Designing an antibody Fv against a Brevundimonas PemK/MazF family toxin

The target is a type II toxin-antitoxin system PemK/MazF family toxin from Brevundimonas: MNRGDIITVAVSGDHGKPRPAVVVQADIVQTGTILVCLMTSDTEKTAPYRLLLQPTPSNGLRKPSLVQADKIYPIALARCGEVIGCLDQTERAMLDLHLLFVLGLGVE

The starting Fv, with heavy and light chains each numbered sequentially: VH: EVQLLESGGGLVQPGGSLRLSCAASGFTVGSYYMAWVRQAPGKGLEWVSLLYGRVNFTYYADSVKGRFTISRDNSKNTLFLQMNRLRVEDTAVYFCVRANRNELWLYDLWGRGTLVTVSS VL: DIQMTQSPSTLSASVGDRVTMTCRASQTVNKYLAWYQQKPGKAPKLLIYQASTLQSGIPSRFSGSGSGTEFTLTISSLQPDDVATYYCQQQYFPPTFGLGTKVEIK

Structure prediction before any mutation:
């Protein structure tokens, strides 16, 4: 798993469905967990700090989905499923922009 | 007084280069998302490029990617747009803009604009 | 990218008239829409953001409404100083603008 991969994660132990998430942790940071942004196909949850992605062969999405840059979670590696795709260069740059804003990085 | 002042516009032939400058006063350029927005004569507004200077993040519209470079000089509190391989379609008034800190992609401060004309 | 469509392209009214113009987005932008006023030979000026929030210093005769894909800008009583082109802009990245509505006085 590398930064920008779209994976499935188990966020609930009861009736929870695996959810897509994008890996946002730097590849060189290796712990027992991985930082992800949760995704949703409920596009009514749109906001300027959430990135809408269209399905592409490389990202592996089946329908339009929001990357929720405001929903950053550490997920245990044991709860991570398969890599279903990865972000392209443009999608990564857009994700980086949304994370910069949400995290307040570089704002004095 | 808080303001932006663009310079460096002019007449240039297709394939040529031009460098626009934007001098900021009353605030620090590096503390804001800064952008260039252009307006072709008699047309609407088009976002061109973004700089978030504190971490040197840049982003470009597809129409200018690979030809334009946004940058800054913090010691001069100045934003730049280097424009290479200019096309007739790049003819516009170029505005330097500051994004609002509290509302993403909202431009609360505009320069007067500088005219770039690309013509044979 | 999100396409923004404005109508009408030109609008003529008398001083004191109520003026309404519209903006439509190609997909939902929730409430995240801004309006700008541009007078001839000048830079645009921010009027309204988040569909209905008036920018500081803007006269209260300006108001905005809408959400999702449909938005309106209203001038309750048109003044000579309001002759301008009005642009909508969706507040997502990358920002995109409508082609404008030009307001004229008869």
């Amino acid at each position: 798993m590398n930064r920008g991969d779209i994976i499935t994660v188990a966020v609930s132990g009861d009736h929870g469905k695996p959810r897509p998430a994008v890996v946002v942790q730097a590849d060189i940071v290796q712990t027992g967990t991985i930082l992800v942004c949760l995704m949703t196909s409920d596009t009514e949850k749109t906001a300027p700090y959430r990135l809408l992605l269209q399905p592409t062969p490389s990202n592996g999405l089946r329908k339009p989905s929001l990357v929720q840059a405001d929903k950053i979670y550490p997920i245990a590696l044991a709860r991570c499923g398969e890599v279903i795709g990865c972000l392209d260069q443009t999608e990564r740059a857009m994700l980086d922009l949304h994370l910069l804003f949400v995290l307040g990085l570089g704002v004095e | 007084e808080v303001q932006l002042l663009e310079s460096g516009g002019g007449l240039v032939q297709p394939g040529g280069s031009l460098r626009l400058s934007c001098a900021a006063s009353g605030f620090t350029v590096g503390s804001y998302y800064m952008a260039w927005v252009r307006q072709a004569p008699g047309k609407g507004l088009e976002w061109v490029s973004l700089l978030y200077g504190r971490v040197n993040f840049t982003y470009y519209a597809d129409s200018v990617k690979g030809r334009f470079t946004i940058s800054r000089d913090n010691s001069k509190n100045t934003l730049f747009l280097q424009m290479n391989r200019l096309r007739v379609e790049d003819t516009a008034v170029y505005f330097c803009v500051r994004a609002n800190r509290n509302e993403l992609w909202l431009y609360d401060l505009w320069g007067r604009g500088t005219l770039v004309t690309v013509s044979s | 990218d999100i396409q923004m469509t404005q109508s009408p392209s030109t609008l003529s009214a008398s001083v004191g008239d109520r003026v309404t113009m519209t903006c439509r987005a190609s997909q939902t932008v929730n409430k995240y829409l801004a309006w700008y006023q541009q007078k001839p030979g000048k830079a645009p000026k921010l009027l309204i953001y988040q569909a209905s929030t008036l920018q500081s210093g803007i006269p209260s005769r300006f108001s905005g409404s809408g959400s999702g894909t449909e938005f309106t800008l209203t001038i309750s009583s048109l003044q000579p100083d309001d002759v301008a082109t009005y642009y909508c802009q969706q507040q997502y990245f990358p920002p995109t603008f409508g082609l404008g509505t030009k307001v004229e006085i008869k």

All structures and binding effects here are predicted by computation rather than measured in a laboratory.

1. The first variant combines heavy R54K and heavy L104N. In the starting design, our initial reference, heavy R54 in CDR-H2 hydrogen-bonds to the target's G106 backbone and forms a salt bridge with E108, while heavy L104 in CDR-H3 rests against target F101. The pair makes predicted binding stronger and becomes the reference. The lysine keeps the salt bridge without the hydrogen bond, and the asparagine touches target P48 as well as F101. That added contact may help, but neither substitution can be credited alone.

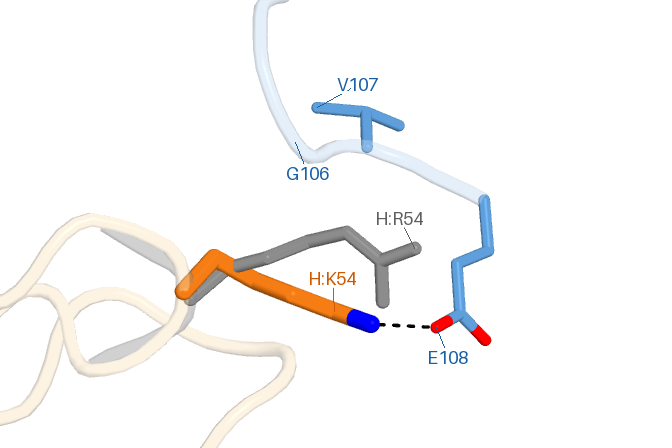
Heavy R54K beside target G106, V107 and E108, with the old side chain in gray, the new one in orange and target residues in blue. Throughout, dashed lines are the polar contacts of just the one model drawn; the discussion ignores those that don't recur across predictions.

2. Light Y92V replaces a CDR-L3 tyrosine that lies along the target's T46, A47 and P48 loop, hydrogen-bonding to T46 and the A47 backbone. In summary, the prediction is a setback, and the reference stands. Valine only grazes the loop, and new contacts from light T28 and N30 do not compensate. It probably lacks both the reach and the hydrogen-bonding ability that suit tyrosine to this site.

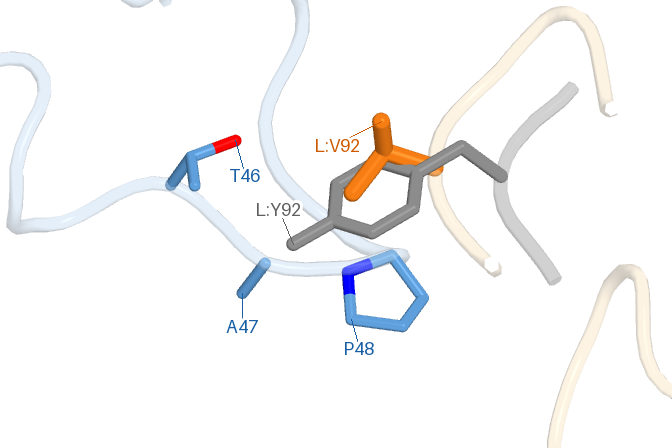
Light Y92V with target T46, A47 and P48.

3. Heavy Y52L changes a CDR-H2 tyrosine that hydrogen-bonds to the backbone of target L105, G106 and V107. Under this substitution, modelled binding is better, and the variant becomes the reference. Leucine gives up those bonds and sits against target L97, L100 and G106. Meanwhile, heavy Y33 gains contact with target G106 and V107, and heavy G30 forms a backbone hydrogen bond with target E108. Leucine plausibly suits the helix's hydrophobic face while letting the target's C-terminal tail settle against CDR-H1.

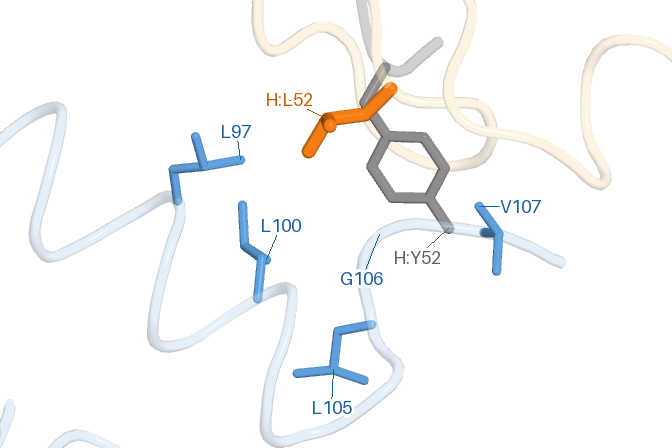
Heavy Y52L among target L97, L100, L105, G106 and V107.

4. Heavy G30R adds a side chain in CDR-H1, where glycine meets target E108 through a backbone-to-backbone hydrogen bond. The variant is predicted to outperform the reference and takes its place. Arginine preserves that bond, lies against the glutamate and forms a salt bridge with it. The likely benefit is a complementary charge at a position the backbone already holds close to the target.

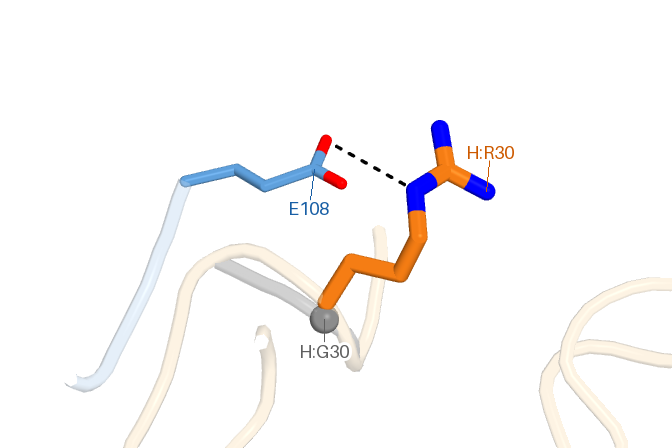
Heavy G30R next to target E108.

5. Heavy K54R restores the starting arginine. The lysine at this stage touches target V107 and E108 and shares a backbone hydrogen bond with G106. Following the substitution, the complex shows essentially unchanged predicted binding, so lysine stays. Arginine keeps those interactions and adds packing against target L105 and G106. Either long, positive side chain appears to serve, and the extra contact brings no evident advantage.

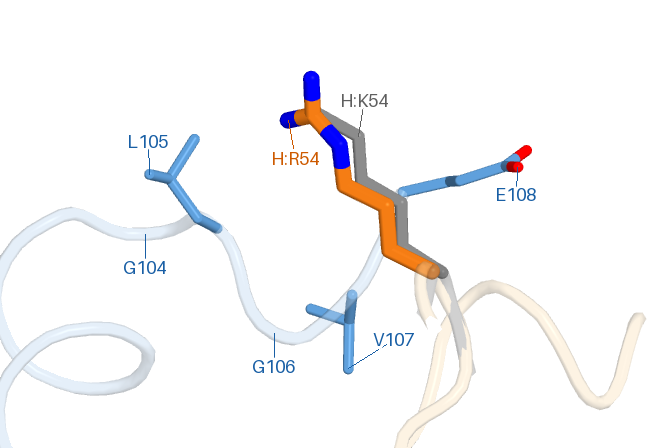
Heavy K54R alongside target G104 through E108.

6. Heavy K54R now comes with heavy N104L, restoring both starting residues. The lysine contacts target G106 through E108, and the asparagine touches target P48 and F101. Predicted affinity shows no real departure from the reference, which is retained. Arginine adds target L105 and leucine adds target Y49, while heavy W105 loses target F101. Since this reverses the first variant at no clear cost, that pair's earlier advantage may depend on the surrounding residues, which have since changed.

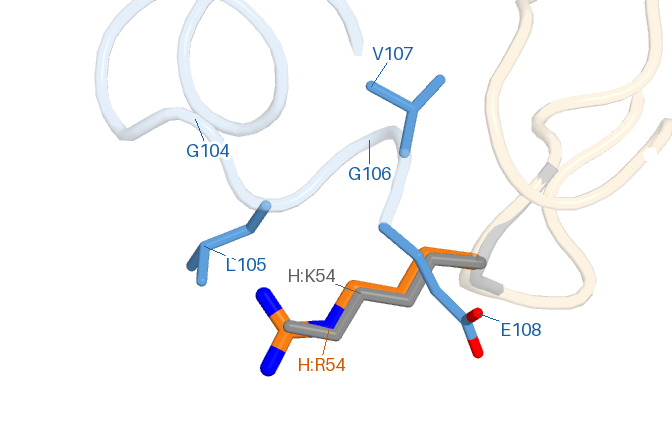
Heavy K54R, from the double substitution, with target G104 through E108.

7. Light Y92V is tried on the reference that now carries heavy L52 and R30. The tyrosine still covers target T46, A47 and P48 and hydrogen-bonds to that loop. The substitution makes computed binding weaker and is dropped. Valine packs only against target T46, with no hydrogen bonds, and heavy W105 loses target F101, although some contacts form elsewhere. The same result in two backgrounds suggests that the tyrosine's hold on the loop matters in its own right.

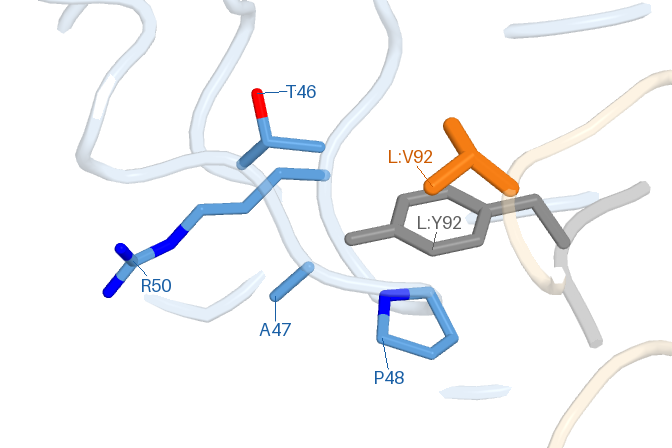
Light Y92V with target T46, A47, P48 and R50.

8. Light Q27W replaces a CDR-L1 glutamine that just brushes target L52. The prediction amounts to a neutral change, so the reference keeps glutamine. Tryptophan reaches target T43, L52 and P64. These contacts may be too peripheral or exposed to pay for holding a large ring in place; touching more of the target need not improve a design.

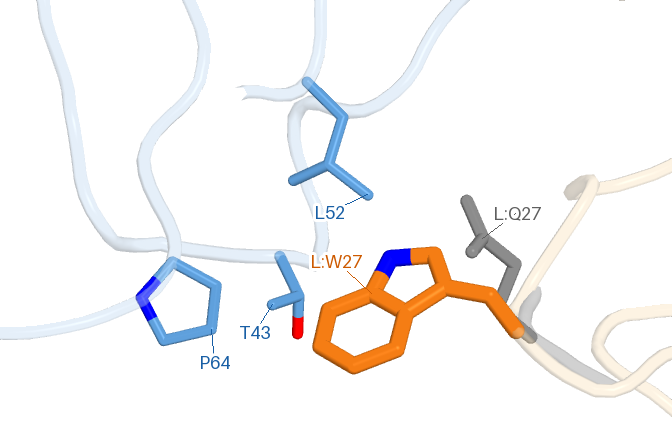
Light Q27W near target T43, L52 and P64.

9. Heavy Y32I and heavy W105V are made together. The CDR-H1 tyrosine has only marginal contact with target V107, whereas the CDR-H3 tryptophan lies against target L97 and F101. Under this pair, predicted binding is far worse, and neither is kept. Isoleucine skims target G106, and valine has no stable target contact. The backbone bond to target E108 shifts from heavy R30 to S31, and heavy G53 loses its bond to target G106. Removing the large ring from the hydrophobic helix is a plausible cause, but its effect cannot be separated from the CDR-H1 change.

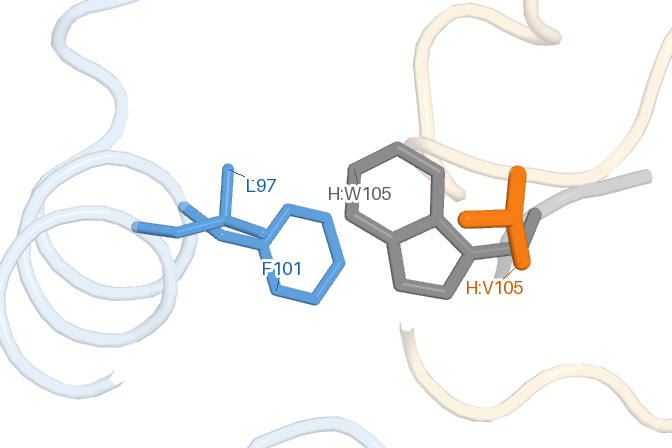
Heavy W105V with target L97 and F101.

10. Heavy R30I replaces the arginine that engages target E108 through packing, a backbone hydrogen bond and a salt bridge. This variant is expected to underperform the reference in binding, so arginine remains. Isoleucine retains the packing and backbone bond but cannot form the salt bridge. Together with the glycine comparison, this points to charge pairing as the useful feature here.

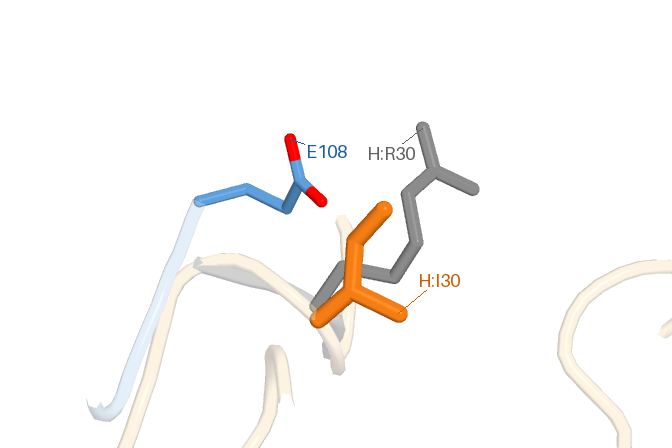
Heavy R30I next to target E108.

11. Light P94K changes a CDR-L3 proline in faint contact with target M94. Following the substitution, the modelled complex shows greatly impaired binding, and proline is retained. Lysine has similarly little contact with that methionine, but heavy Y33 loses target F101 and heavy N104 loses target P48 and F101. The local contacts do not explain so large an effect. Proline may maintain a loop shape that positions both chains, or a charge may be poorly tolerated here.

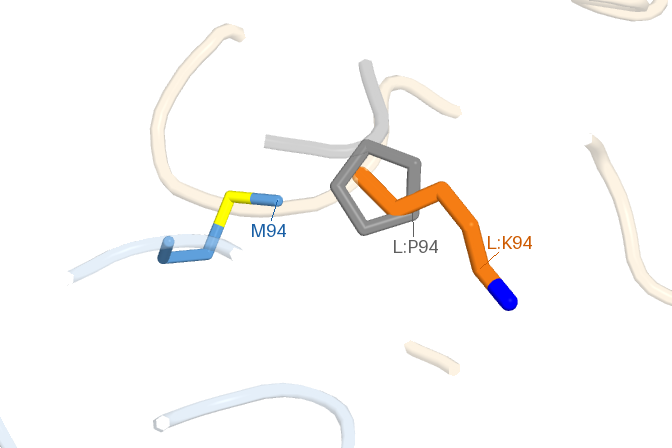
Light P94K near target M94, with the old binder superimposed on the new pose.

12. Heavy K54M puts an uncharged side chain of similar length in place of the lysine touching target G106, V107 and E108. Computed affinity declines from the reference, so lysine stays. Methionine maintains the backbone bond to target G106 and packs against all three residues, so lost contact is not the explanation. Because arginine is tolerated, attraction to the acidic end of the target probably helps, even though this lysine has no direct salt bridge in the reference.

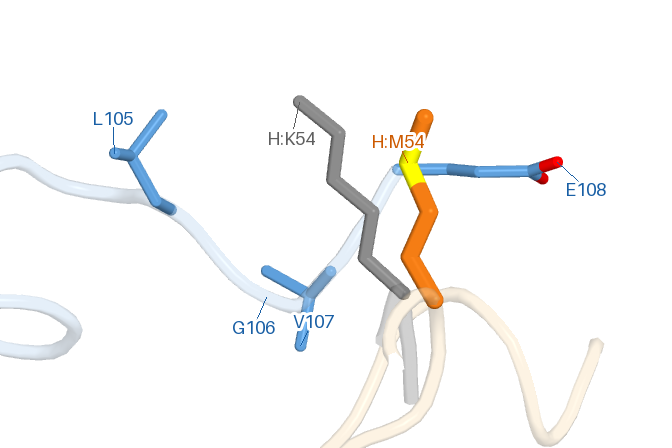
Heavy K54M alongside target L105, G106, V107 and E108.

13. Heavy Y33L replaces a CDR-H1 tyrosine that spans target F101 and V107. With leucine here, binding is predicted to be worse, and the reference is unchanged. The new side chain loses target F101 and scarcely reaches V107. It seems too short to bridge the helix and tail as the aromatic ring does.

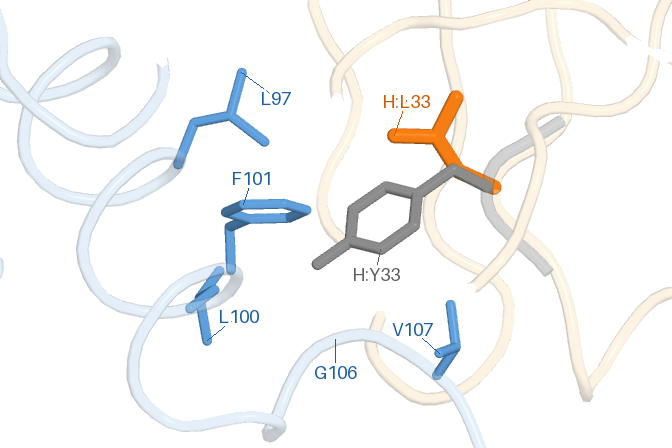
Heavy Y33L among target L97, L100, F101, G106 and V107.

14. Light Q91S shortens a CDR-L3 glutamine that only grazes target P48. The computed result is a setback, and glutamine is kept. Serine grazes the same residue, but heavy Y33 and W105 lose target F101, and heavy N104 loses target P48. Light Y32 and Y92 gain contacts with target A47 and R50, respectively. Glutamine may therefore act indirectly, supporting the arrangement of the neighboring heavy-chain loops.

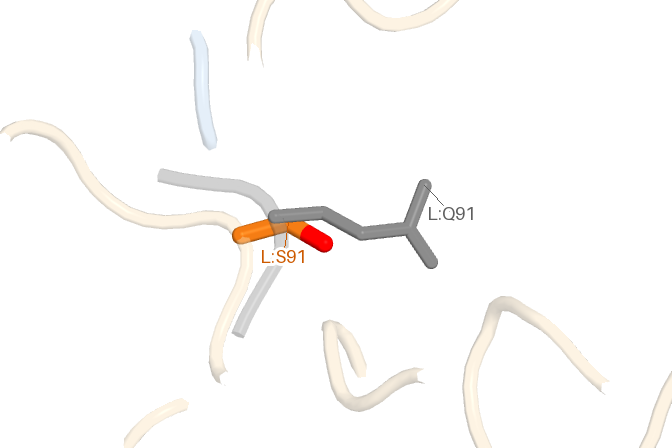
Light Q91S, with no target residue close enough to be drawn.

15. Heavy Y33W is paired with heavy N104V. The tyrosine contacts target F101 and V107, and the asparagine contacts target P48 and F101. Together they make predicted binding weaker, and neither is carried forward. Tryptophan reaches target L97, L100, F101 and G106 and hydrogen-bonds to the L105 backbone, while valine keeps only F101. Heavy L52 loses target L97, and heavy R30 cedes its backbone bond with target E108 to heavy S31. The larger ring may displace useful neighbors, although the valine could also be responsible.

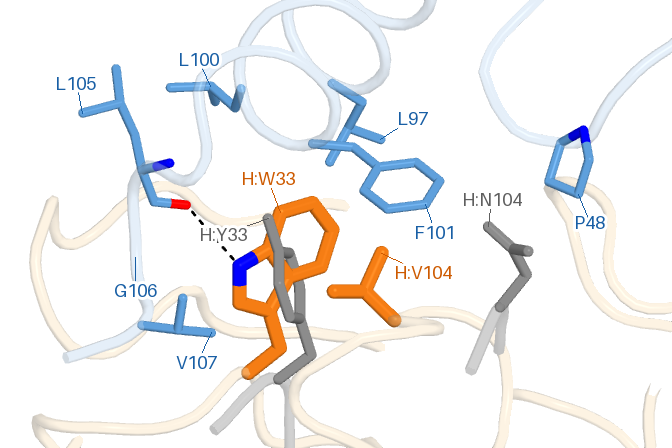
Heavy Y33W and N104V with target P48, L97, L100, F101 and L105 through V107.

The best design overall is the fourth variant, carrying heavy G30R, Y52L, R54K and L104N with an unchanged light chain. It is predicted to bind far better than the start, and its interface is modelled with confidence.

Its sequence is: VH: EVQLLESGGGLVQPGGSLRLSCAASGFTVRSYYMAWVRQAPGKGLEWVSLLLGKVNFTYYADSVKGRFTISRDNSKNTLFLQMNRLRVEDTAVYFCVRANRNENWLYDLWGRGTLVTVSS VL: DIQMTQSPSTLSASVGDRVTMTCRASQTVNKYLAWYQQKPGKAPKLLIYQASTLQSGIPSRFSGSGSGTEFTLTISSLQPDDVATYYCQQQYFPPTFGLGTKVEIK

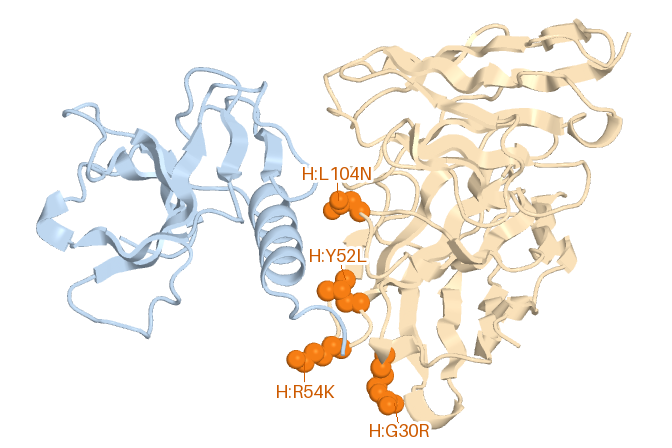
The whole final complex, with the target in pale blue, the binder in pale orange and side chains that differ from the start as orange spheres.

Against this target, the predictions favor hydrophobic coverage of the helix face formed by A93, M94, L97, L100 and F101. Heavy L50, L52, V55, F57, Y59 and W105 and light F93 supply much of it. Leucine is preferred to tyrosine at heavy 52, while tyrosine at heavy 33 links the helix to the tail. Heavy 104 appears to accept asparagine or leucine.

At the target's tail, they favor backbone hydrogen bonds to G106 and E108, backed by positive charge: arginine at heavy 30 and lysine or arginine at heavy 54. At the target's T46 to P48 loop, they favor tyrosine at light 92, which provides both a broad ring and hydrogen bonds.

The changes to avoid, on these predictions, are removing either positive charge, swapping heavy Y33 or light Y92 for smaller aliphatic residues, and the heavy pairs Y32I with W105V and Y33W with N104V. Light Q91 and P94 are also best preserved despite their slight contact with the target, while extra bulk at light 27 offers no predicted gain.